Designing a minibinder for an acyl carrier protein

The target is the acyl carrier protein of Catellatospora methionotrophica.

Target sequence: MTVMNATSTYERLSTVFTRVMGVEPPHGPETSPQDVEAWDSLGHIKLFAEAESEFDRQLPDELMIPGHSLRQLAEAVDAAPPA

Starting binder: PSKEELIELAEEIYEEVERQGKVSKKFKRYIVLIYRIIKNAPDPDRVEKNVREAAEFVKKNAPGVEELQELADEIERRLA

Co-folded model of the target and the binder:
């Protein structure tokens, strides 16, 4: 049985998040915008831009609206086709 | 600065990005969303914060585009 490496994606996404927001995700993968003051609408666009660059993928446009946990964003990265 | 003046600064960013031939479609997409966020902010302090951060975003993400760099610098001076 092949296990997807979602942990590695999350770890890379967490590094990006920390760089953009200035704090580590306080609840790990379950961290959501309400948990982090810097993760407002504009902070989310900054995070999204950095994540697309890190992973070299085009994430779905609906994810540019904040409201998802880091886990959900990592899952979306894994599901996105290669650029 | 008033909410309207701040929105005009955001509109200047948006219009300059639309004129640019040296920015990616993805960058233009980010700017459209940022402009919408600025226009829909509930009060002048939030609008000012968002306009300042938009200028910073432009400076970071369009480093070789002189016209955008100059506009972002002007915005930062006005908001200092």
């Amino acid at each position: 049985m092949t296990v997807m490496n979602a942990t590695s994606t999350y770890e890379r996404l967490s590094t990006v998040f920390t760089r953009v927001m200035g704090v580590e995700p306080p609840h790990g993968p379950e961290t959501s915008p309400q948990d982090v003051e810097a993760w407002d609408s504009l902070g989310h666009i900054k995070l999204f831009a950095e994540a697309e660059s890190e992973f070299d993928r085009q994430l779905p446009d609906e994810l540019m609206i904040p409201g998802h946990s880091l886990r959900q964003l990592a899952e979306a990265v894994d599901a996105a086709p290669p650029a | 600065p008033s909410k309207e003046e701040l929105i005009e600064l955001a509109e200047e960013i948006y219009e300059e990005v639309e004129r640019q031939g040296k920015v990616s479609k993805k960058f233009k997409r980010y700017i459209v969303l940022i402009y919408r966020i600025i226009k829909n902010a509930p009060d002048p302090d939030r609008v000012e914060k968002n306009v300042r951060e938009a200028a910073e975003f432009v400076k970071k993400n369009a480093p070789g585009v002189e016209e955008l760099q100059e506009l972002a610098d002007e915005i930062e001076r006005r908001l200092a």

Nothing here is measured in a laboratory: all structures and binding effects are computational predictions.

Problem: In round 1, is the binder with R29N and I37Y better, worse or tied with the starting design?

Solution: Worse, by prediction, so the start remains the current lead. Both positions lie on binder helix 2. R29 forms salt bridges with target E52 and D61, while I37 rests against target S41 and I45. Asparagine gives up charge and reach, and tyrosine adds bulk. Either could hurt, but the variant has no reliable modelled pose to inspect.

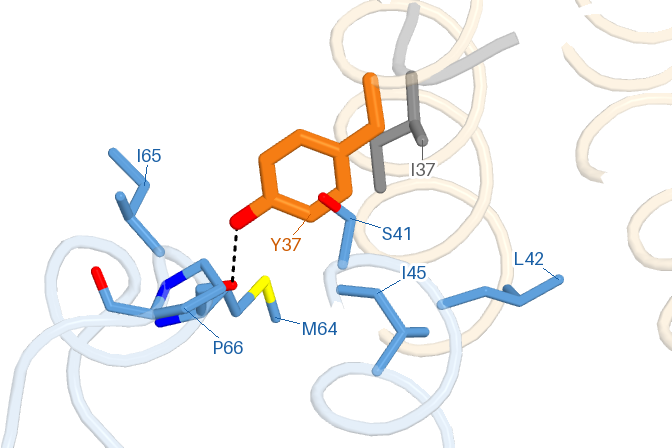
I37Y near target S41, L42 and I45, with the old side chain gray, the new one orange and target residues blue. Dashes in these pictures mark polar contacts in a single prediction; some don't hold up in repeat predictions, and the text doesn't count them.

Problem: Are K26L, R29K and F57D together a gain or a loss for the binder in round 2?

Solution: A predicted loss, with no convincing placement on the target. In the current lead, K26 on helix 2 only grazes target E52, R29 pairs with target E52 and D61, and F57 on helix 3 leans on target A49. Removing a positive charge and turning a ring into an acid plausibly suits this acidic surface poorly, though no single replacement can be blamed.

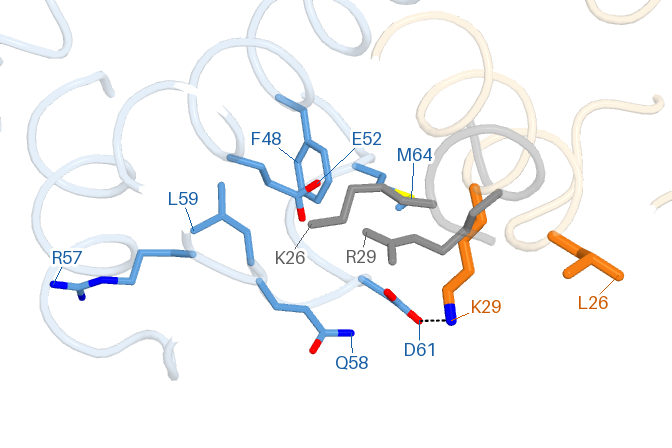
R29K and K26L beside target E52, D61 and M64.

Problem: What is the call on binder replacements G21P and K26R in round 3: keep, cut or indifferent?

Solution: Keep; predicted binding improves greatly, and both enter the current lead. Where lysine merely brushed target E52, R26 forms salt bridges with target E52 and D61, lies against Q58 and M64, and hydrogen-bonds to the backbone of L59. Binder R29 gives up its bridge to E52, while binder I37 gains contact with target L42 and binder E53 pairs with target K46.

Arginine's broad charged tip can engage several partners at once, making it the likelier source of the gain. Loop position 21 has no lasting target contact either way, but proline could contribute by stiffening the loop.

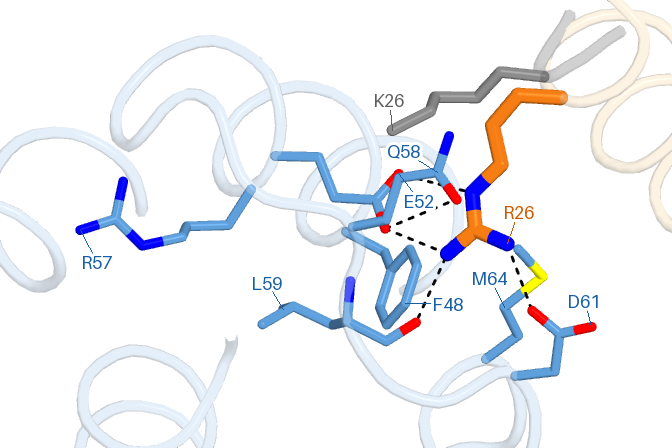
K26R among target E52, Q58, L59, D61 and M64.

Problem: In round 4, is binding impaired, preserved or enhanced by R29Q, R46Y and A54T in the binder?

Solution: Severely impaired, the prediction says. R29 sits against target M64, whereas glutamine only skims it and D61. On helix 3, Y46 turns a faint contact with target D40 into a hydrogen bond, and T54 loses alanine's light touch on target L42. Shedding two positive charges near target acids may outweigh the new bond.

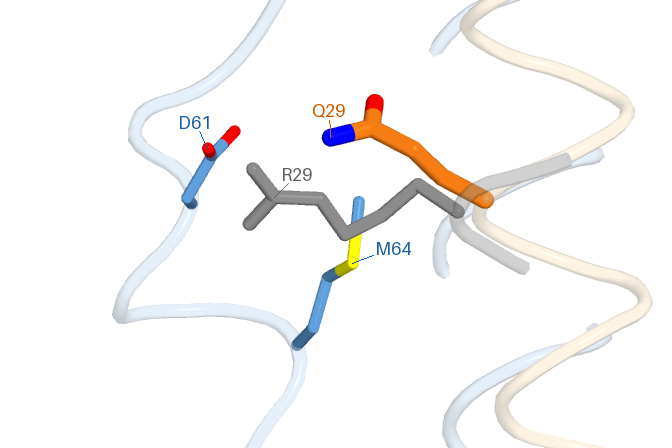
R29Q with target D61 and M64.

Problem: Following E53W in round 5, how does the binder compare with the current lead?

Solution: It is predicted to bind far worse. E53, on helix 3, touches target L42 and forms a salt bridge with target K46. Tryptophan lies against K46 but cannot pair with its charge. Binder K49 also loses its bridge to target D40, and binder F57 its contact with K46, suggesting that the large ring disturbs its neighbours.

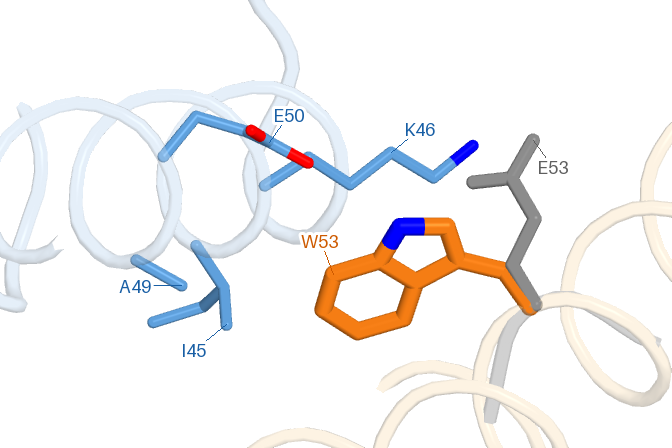
E53W near target I45, K46, A49 and E50, with the old binder laid onto the new pose.

Problem: Which tag fits the round 6 binder, carrying E53M and F57V: better, worse or tie?

Solution: Worse, by a wide computed margin, and no dependable pose emerges. Methionine cannot reproduce E53's salt bridge to target K46. Valine is much smaller than F57, which in the current lead spans target I45, K46 and A49. Both losses may matter.

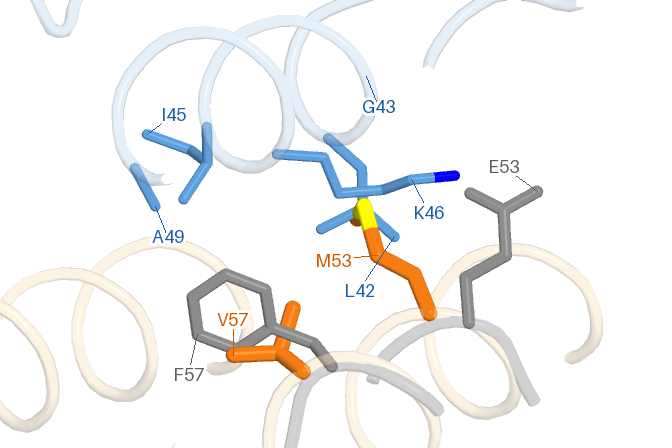
E53M and F57V near target L42, I45, K46 and A49, with the variant laid onto the earlier design's pose.

Problem: Is binder replacement E53K, alone in round 7, a gain or a loss?

Solution: A large predicted loss, leaving the binder's placement uncertain. A positive side chain replaces the glutamate that paired with target K46, so attraction probably becomes repulsion. Together with the tryptophan and methionine results, this points to a need for negative charge here.

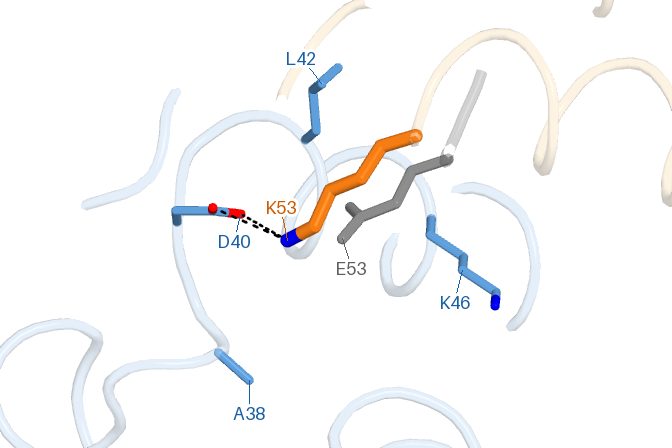
E53K with target D40, L42 and K46.

Problem: Keep, cut or indifferent: what is the call on binder replacement R46E in round 8?

Solution: Indifferent; predicted binding is about flat, and the current lead retains R46. Arginine hardly reaches target D40, and glutamate puts a like charge near it at little apparent cost. The position may be peripheral enough for water to screen the repulsion.

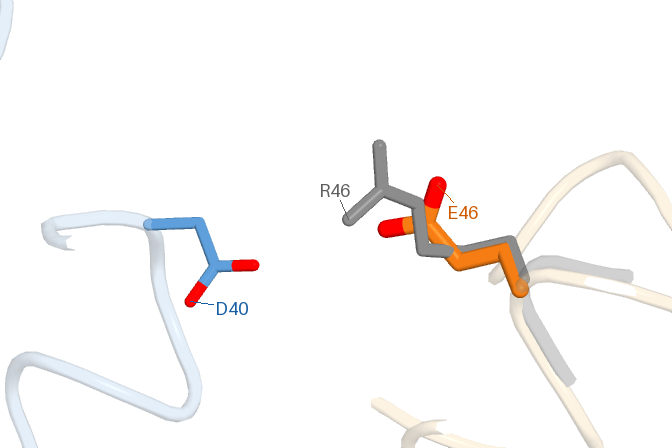
R46E beside target D40.

Problem: Do Y30H, I37A and A54K in the round 9 binder impair, preserve or enhance binding?

Solution: They sharply impair predicted binding, and the complex cannot be modelled with confidence. Y30, on helix 2, covers target I45, A49 and M64 and hydrogen-bonds to E52, while binder I37 meets target S41 and L42. Shrinking both probably strips away packing, and K54 brings a charge to a position near the nonpolar target L42. Their separate effects are unknown.

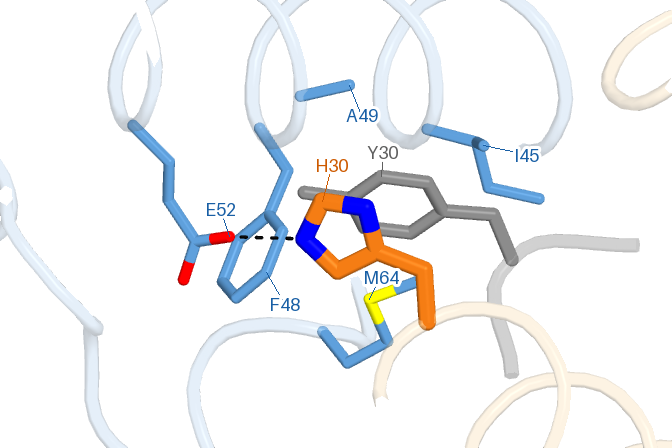
Y30H among target I45, F48, A49, E52 and M64.

Problem: After I37V, A54L and N61R in round 10, how does the binder compare with the current lead?

Solution: It is expected to bind comparably, and none of the replacements is retained. V37 still touches target S41, but neither it nor L54 holds contact with target L42. On helix 3, R61 reaches the target where asparagine did not, bridging to E50 and hydrogen-bonding to S53 and the backbone of A49. The gains and losses may cancel.

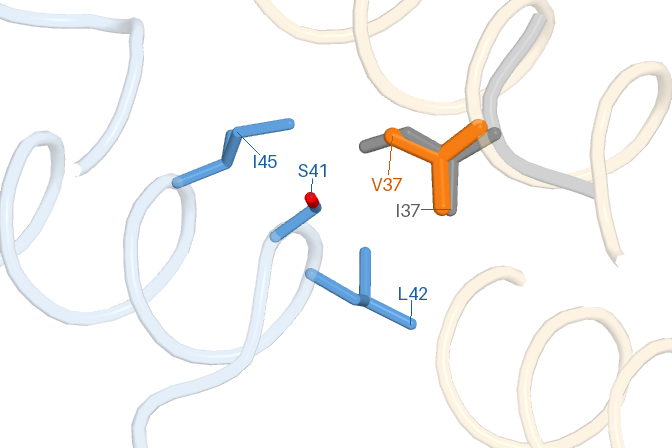
I37V with target S41, L42 and I45.

Problem: Does the N61S binder of round 11 rate as better, worse or a tie?

Solution: A predicted tie, so N61 stays. Neither asparagine nor serine makes a persistent target contact, which fits a neutral exchange between small polar side chains.

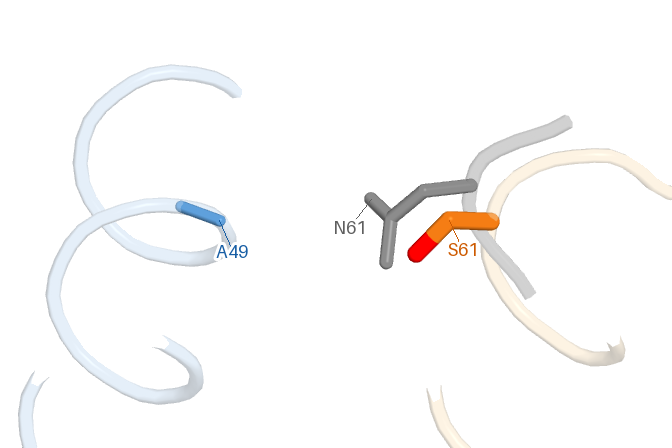
N61S near target A49.

Problem: In round 12, is F57T a gain or a loss for the binder?

Solution: A heavy computed loss, without a trustworthy pose. This time position 57 changes alone. Small, polar threonine probably cannot cover the surface that phenylalanine occupies across target I45, K46 and A49.

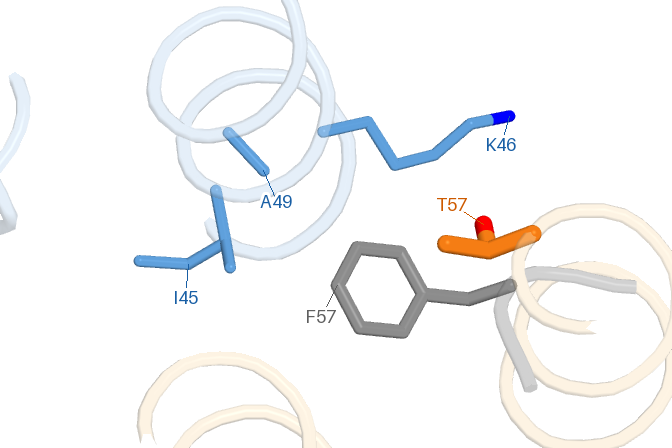
F57T beside target I45, K46 and A49.

Problem: Should binder replacements Q20N, A41V and A72L in round 13 be kept, cut or treated with indifference?

Solution: Cut; predicted binding worsens greatly. Positions 20 and 41 lie in loops and 72 on helix 4, and none steadily touches the target before or after. Yet binder K49 loses its bridge to target D40, and binder F57 its contact with target K46. Direct contacts do not explain this, though larger side chains might shift the binder's own helices.

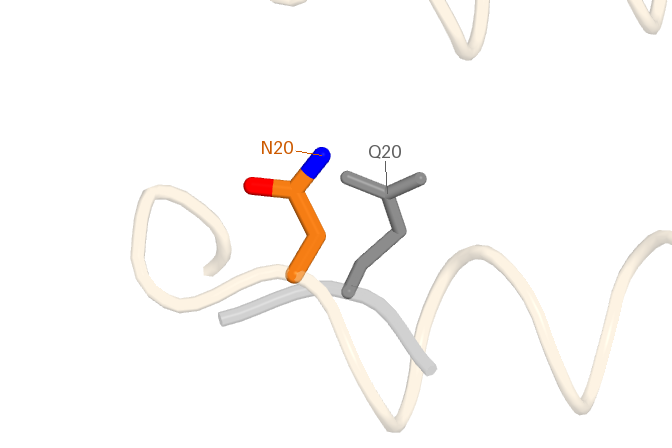
Q20N, with no target residue close enough to be drawn.

Problem: Is binding impaired, preserved or enhanced when round 14 puts R26E, L33R and A54D into the binder?

Solution: Badly impaired in the prediction, with no clear binding arrangement. R26E reverses the charge that paired with target E52 and D61. L33R, on helix 2, introduces a charge where leucine nestled against target I45 and M64, and A54D adds another near target L42. All three are plausible causes.

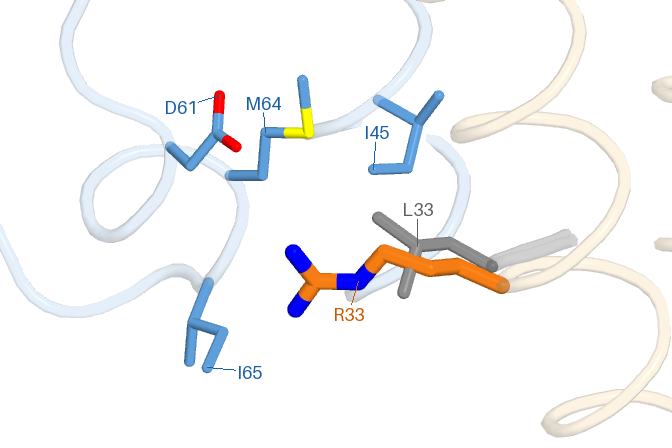
L33R near target I45, D61, M64 and I65, with the variant laid onto the earlier design's pose.

Problem: With F57L in round 15, how does the binder stand against the current lead?

Solution: It is predicted to bind far worse and finds no reliable pose. Leucine is hydrophobic too, so greasiness alone seems insufficient over target I45, K46 and A49. The size and flat face of the phenylalanine ring probably matter.

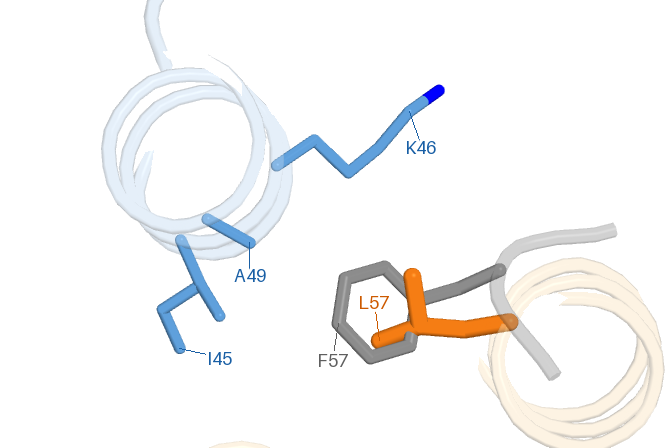
F57L with target I45, K46 and A49.

Problem: Better, worse or tie: which describes the binder with R29K alone in round 16?

Solution: Better, as computed, and K29 joins the current lead. Arginine was resting only on target M64. Lysine keeps that contact and adds packing and a salt bridge with target D61, although binder Y30 loses touch with target I45. The slimmer lysine may fit more easily beside binder R26. The same replacement was part of the losing set in round 2, a reminder that a group's result does not judge each member.

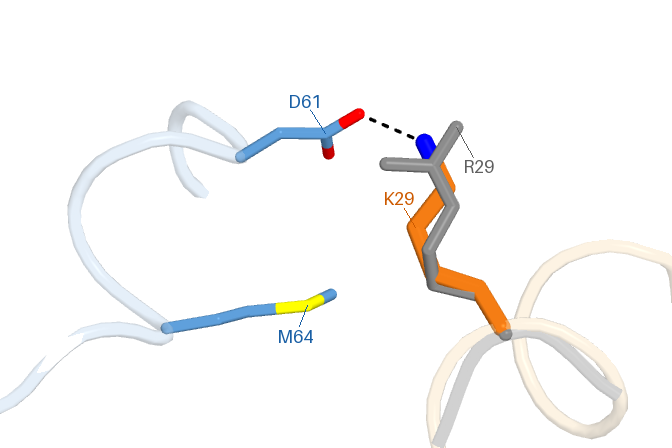
R29K beside target D61 and M64.

Problem: Do E8A, Q20N and L33Y add up to a gain or a loss for the binder in round 17?

Solution: A predicted gain, and all three pass into the current lead. Y33 meets target I45 and M64 just as leucine did, perhaps covering them more fully. Binder Y30 gains packing against target E52, while binder K60 loses packing against target E50. Position 8 on helix 1 and loop position 20 still have no steady target contact, so tyrosine is the likeliest contributor, though it is not tested alone. Q20N's presence here also shifts suspicion for round 13 toward A41V or A72L.

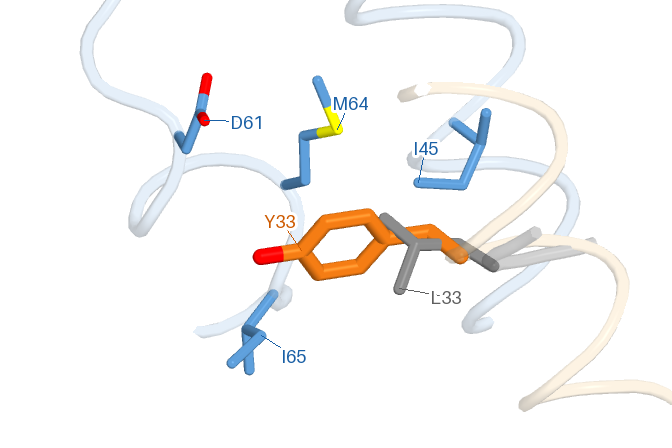
L33Y among target I45, D61, M64 and I65.

Problem: What is the call on binder replacements E53D and F57S in round 18: keep, cut or indifferent?

Solution: Cut; modelled binding is much worse. D53 keeps the negative charge and still touches target L42, but loses the bridge to target K46, probably because it is shorter. S57 holds none of the ring's contacts. Binder K29 and Y30 also lose packing against target D61 and E52, respectively. The two replacements' shares cannot be separated.

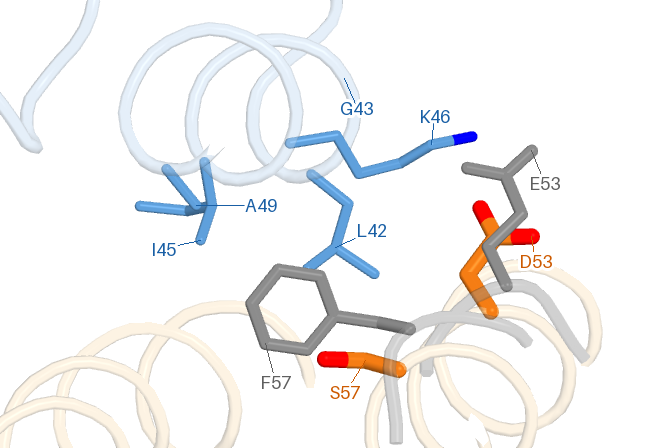
E53D and F57S near target L42, I45, K46 and A49.

The best design is the one from round 17, carrying E8A, Q20N, G21P, K26R, R29K and L33Y. It is predicted to bind far better than the start, with a confidently modelled interface.

Final binder: PSKEELIALAEEIYEEVERNPKVSKRFKKYIVYIYRIIKNAPDPDRVEKNVREAAEFVKKNAPGVEELQELADEIERRLA

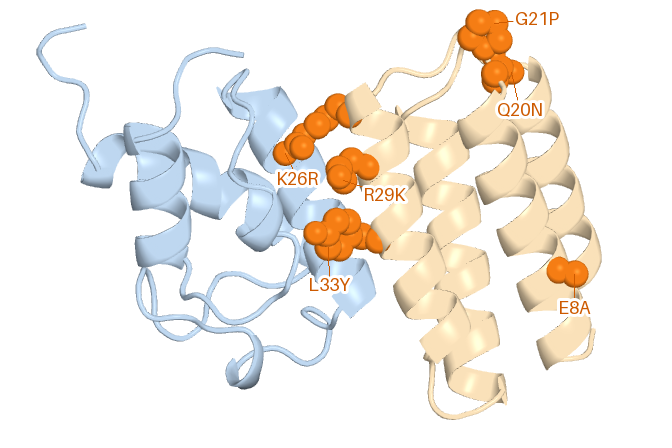
The final complex, with the target pale blue, the binder pale orange and side chains that differ from the start as orange spheres.

The predictions favor a hydrophobic centre bordered by matched charges. On binder helix 2, that means arginine at 26 for target E52 and D61, with lysine at 29 sharing D61. Binder Y30, Y33, I34 and I37 cover the nonpolar patch around target L42, I45, A49 and M64. On helix 3, single replacements give the clearest support for phenylalanine at 57 and for glutamate at 53, opposite target K46. In the final model, binder R46 and K49 pair with target D40 and binder K60 with target E50, though position 46 appears tolerant, as does 61.

The predictions argue against smaller, nonaromatic side chains at binder position 57 and against removing or reversing the charge at 53. Less directly, they discourage losing the positive charges at 26 and 29, putting charges at 33 or 54, and enlarging the alanines at 41 and 72.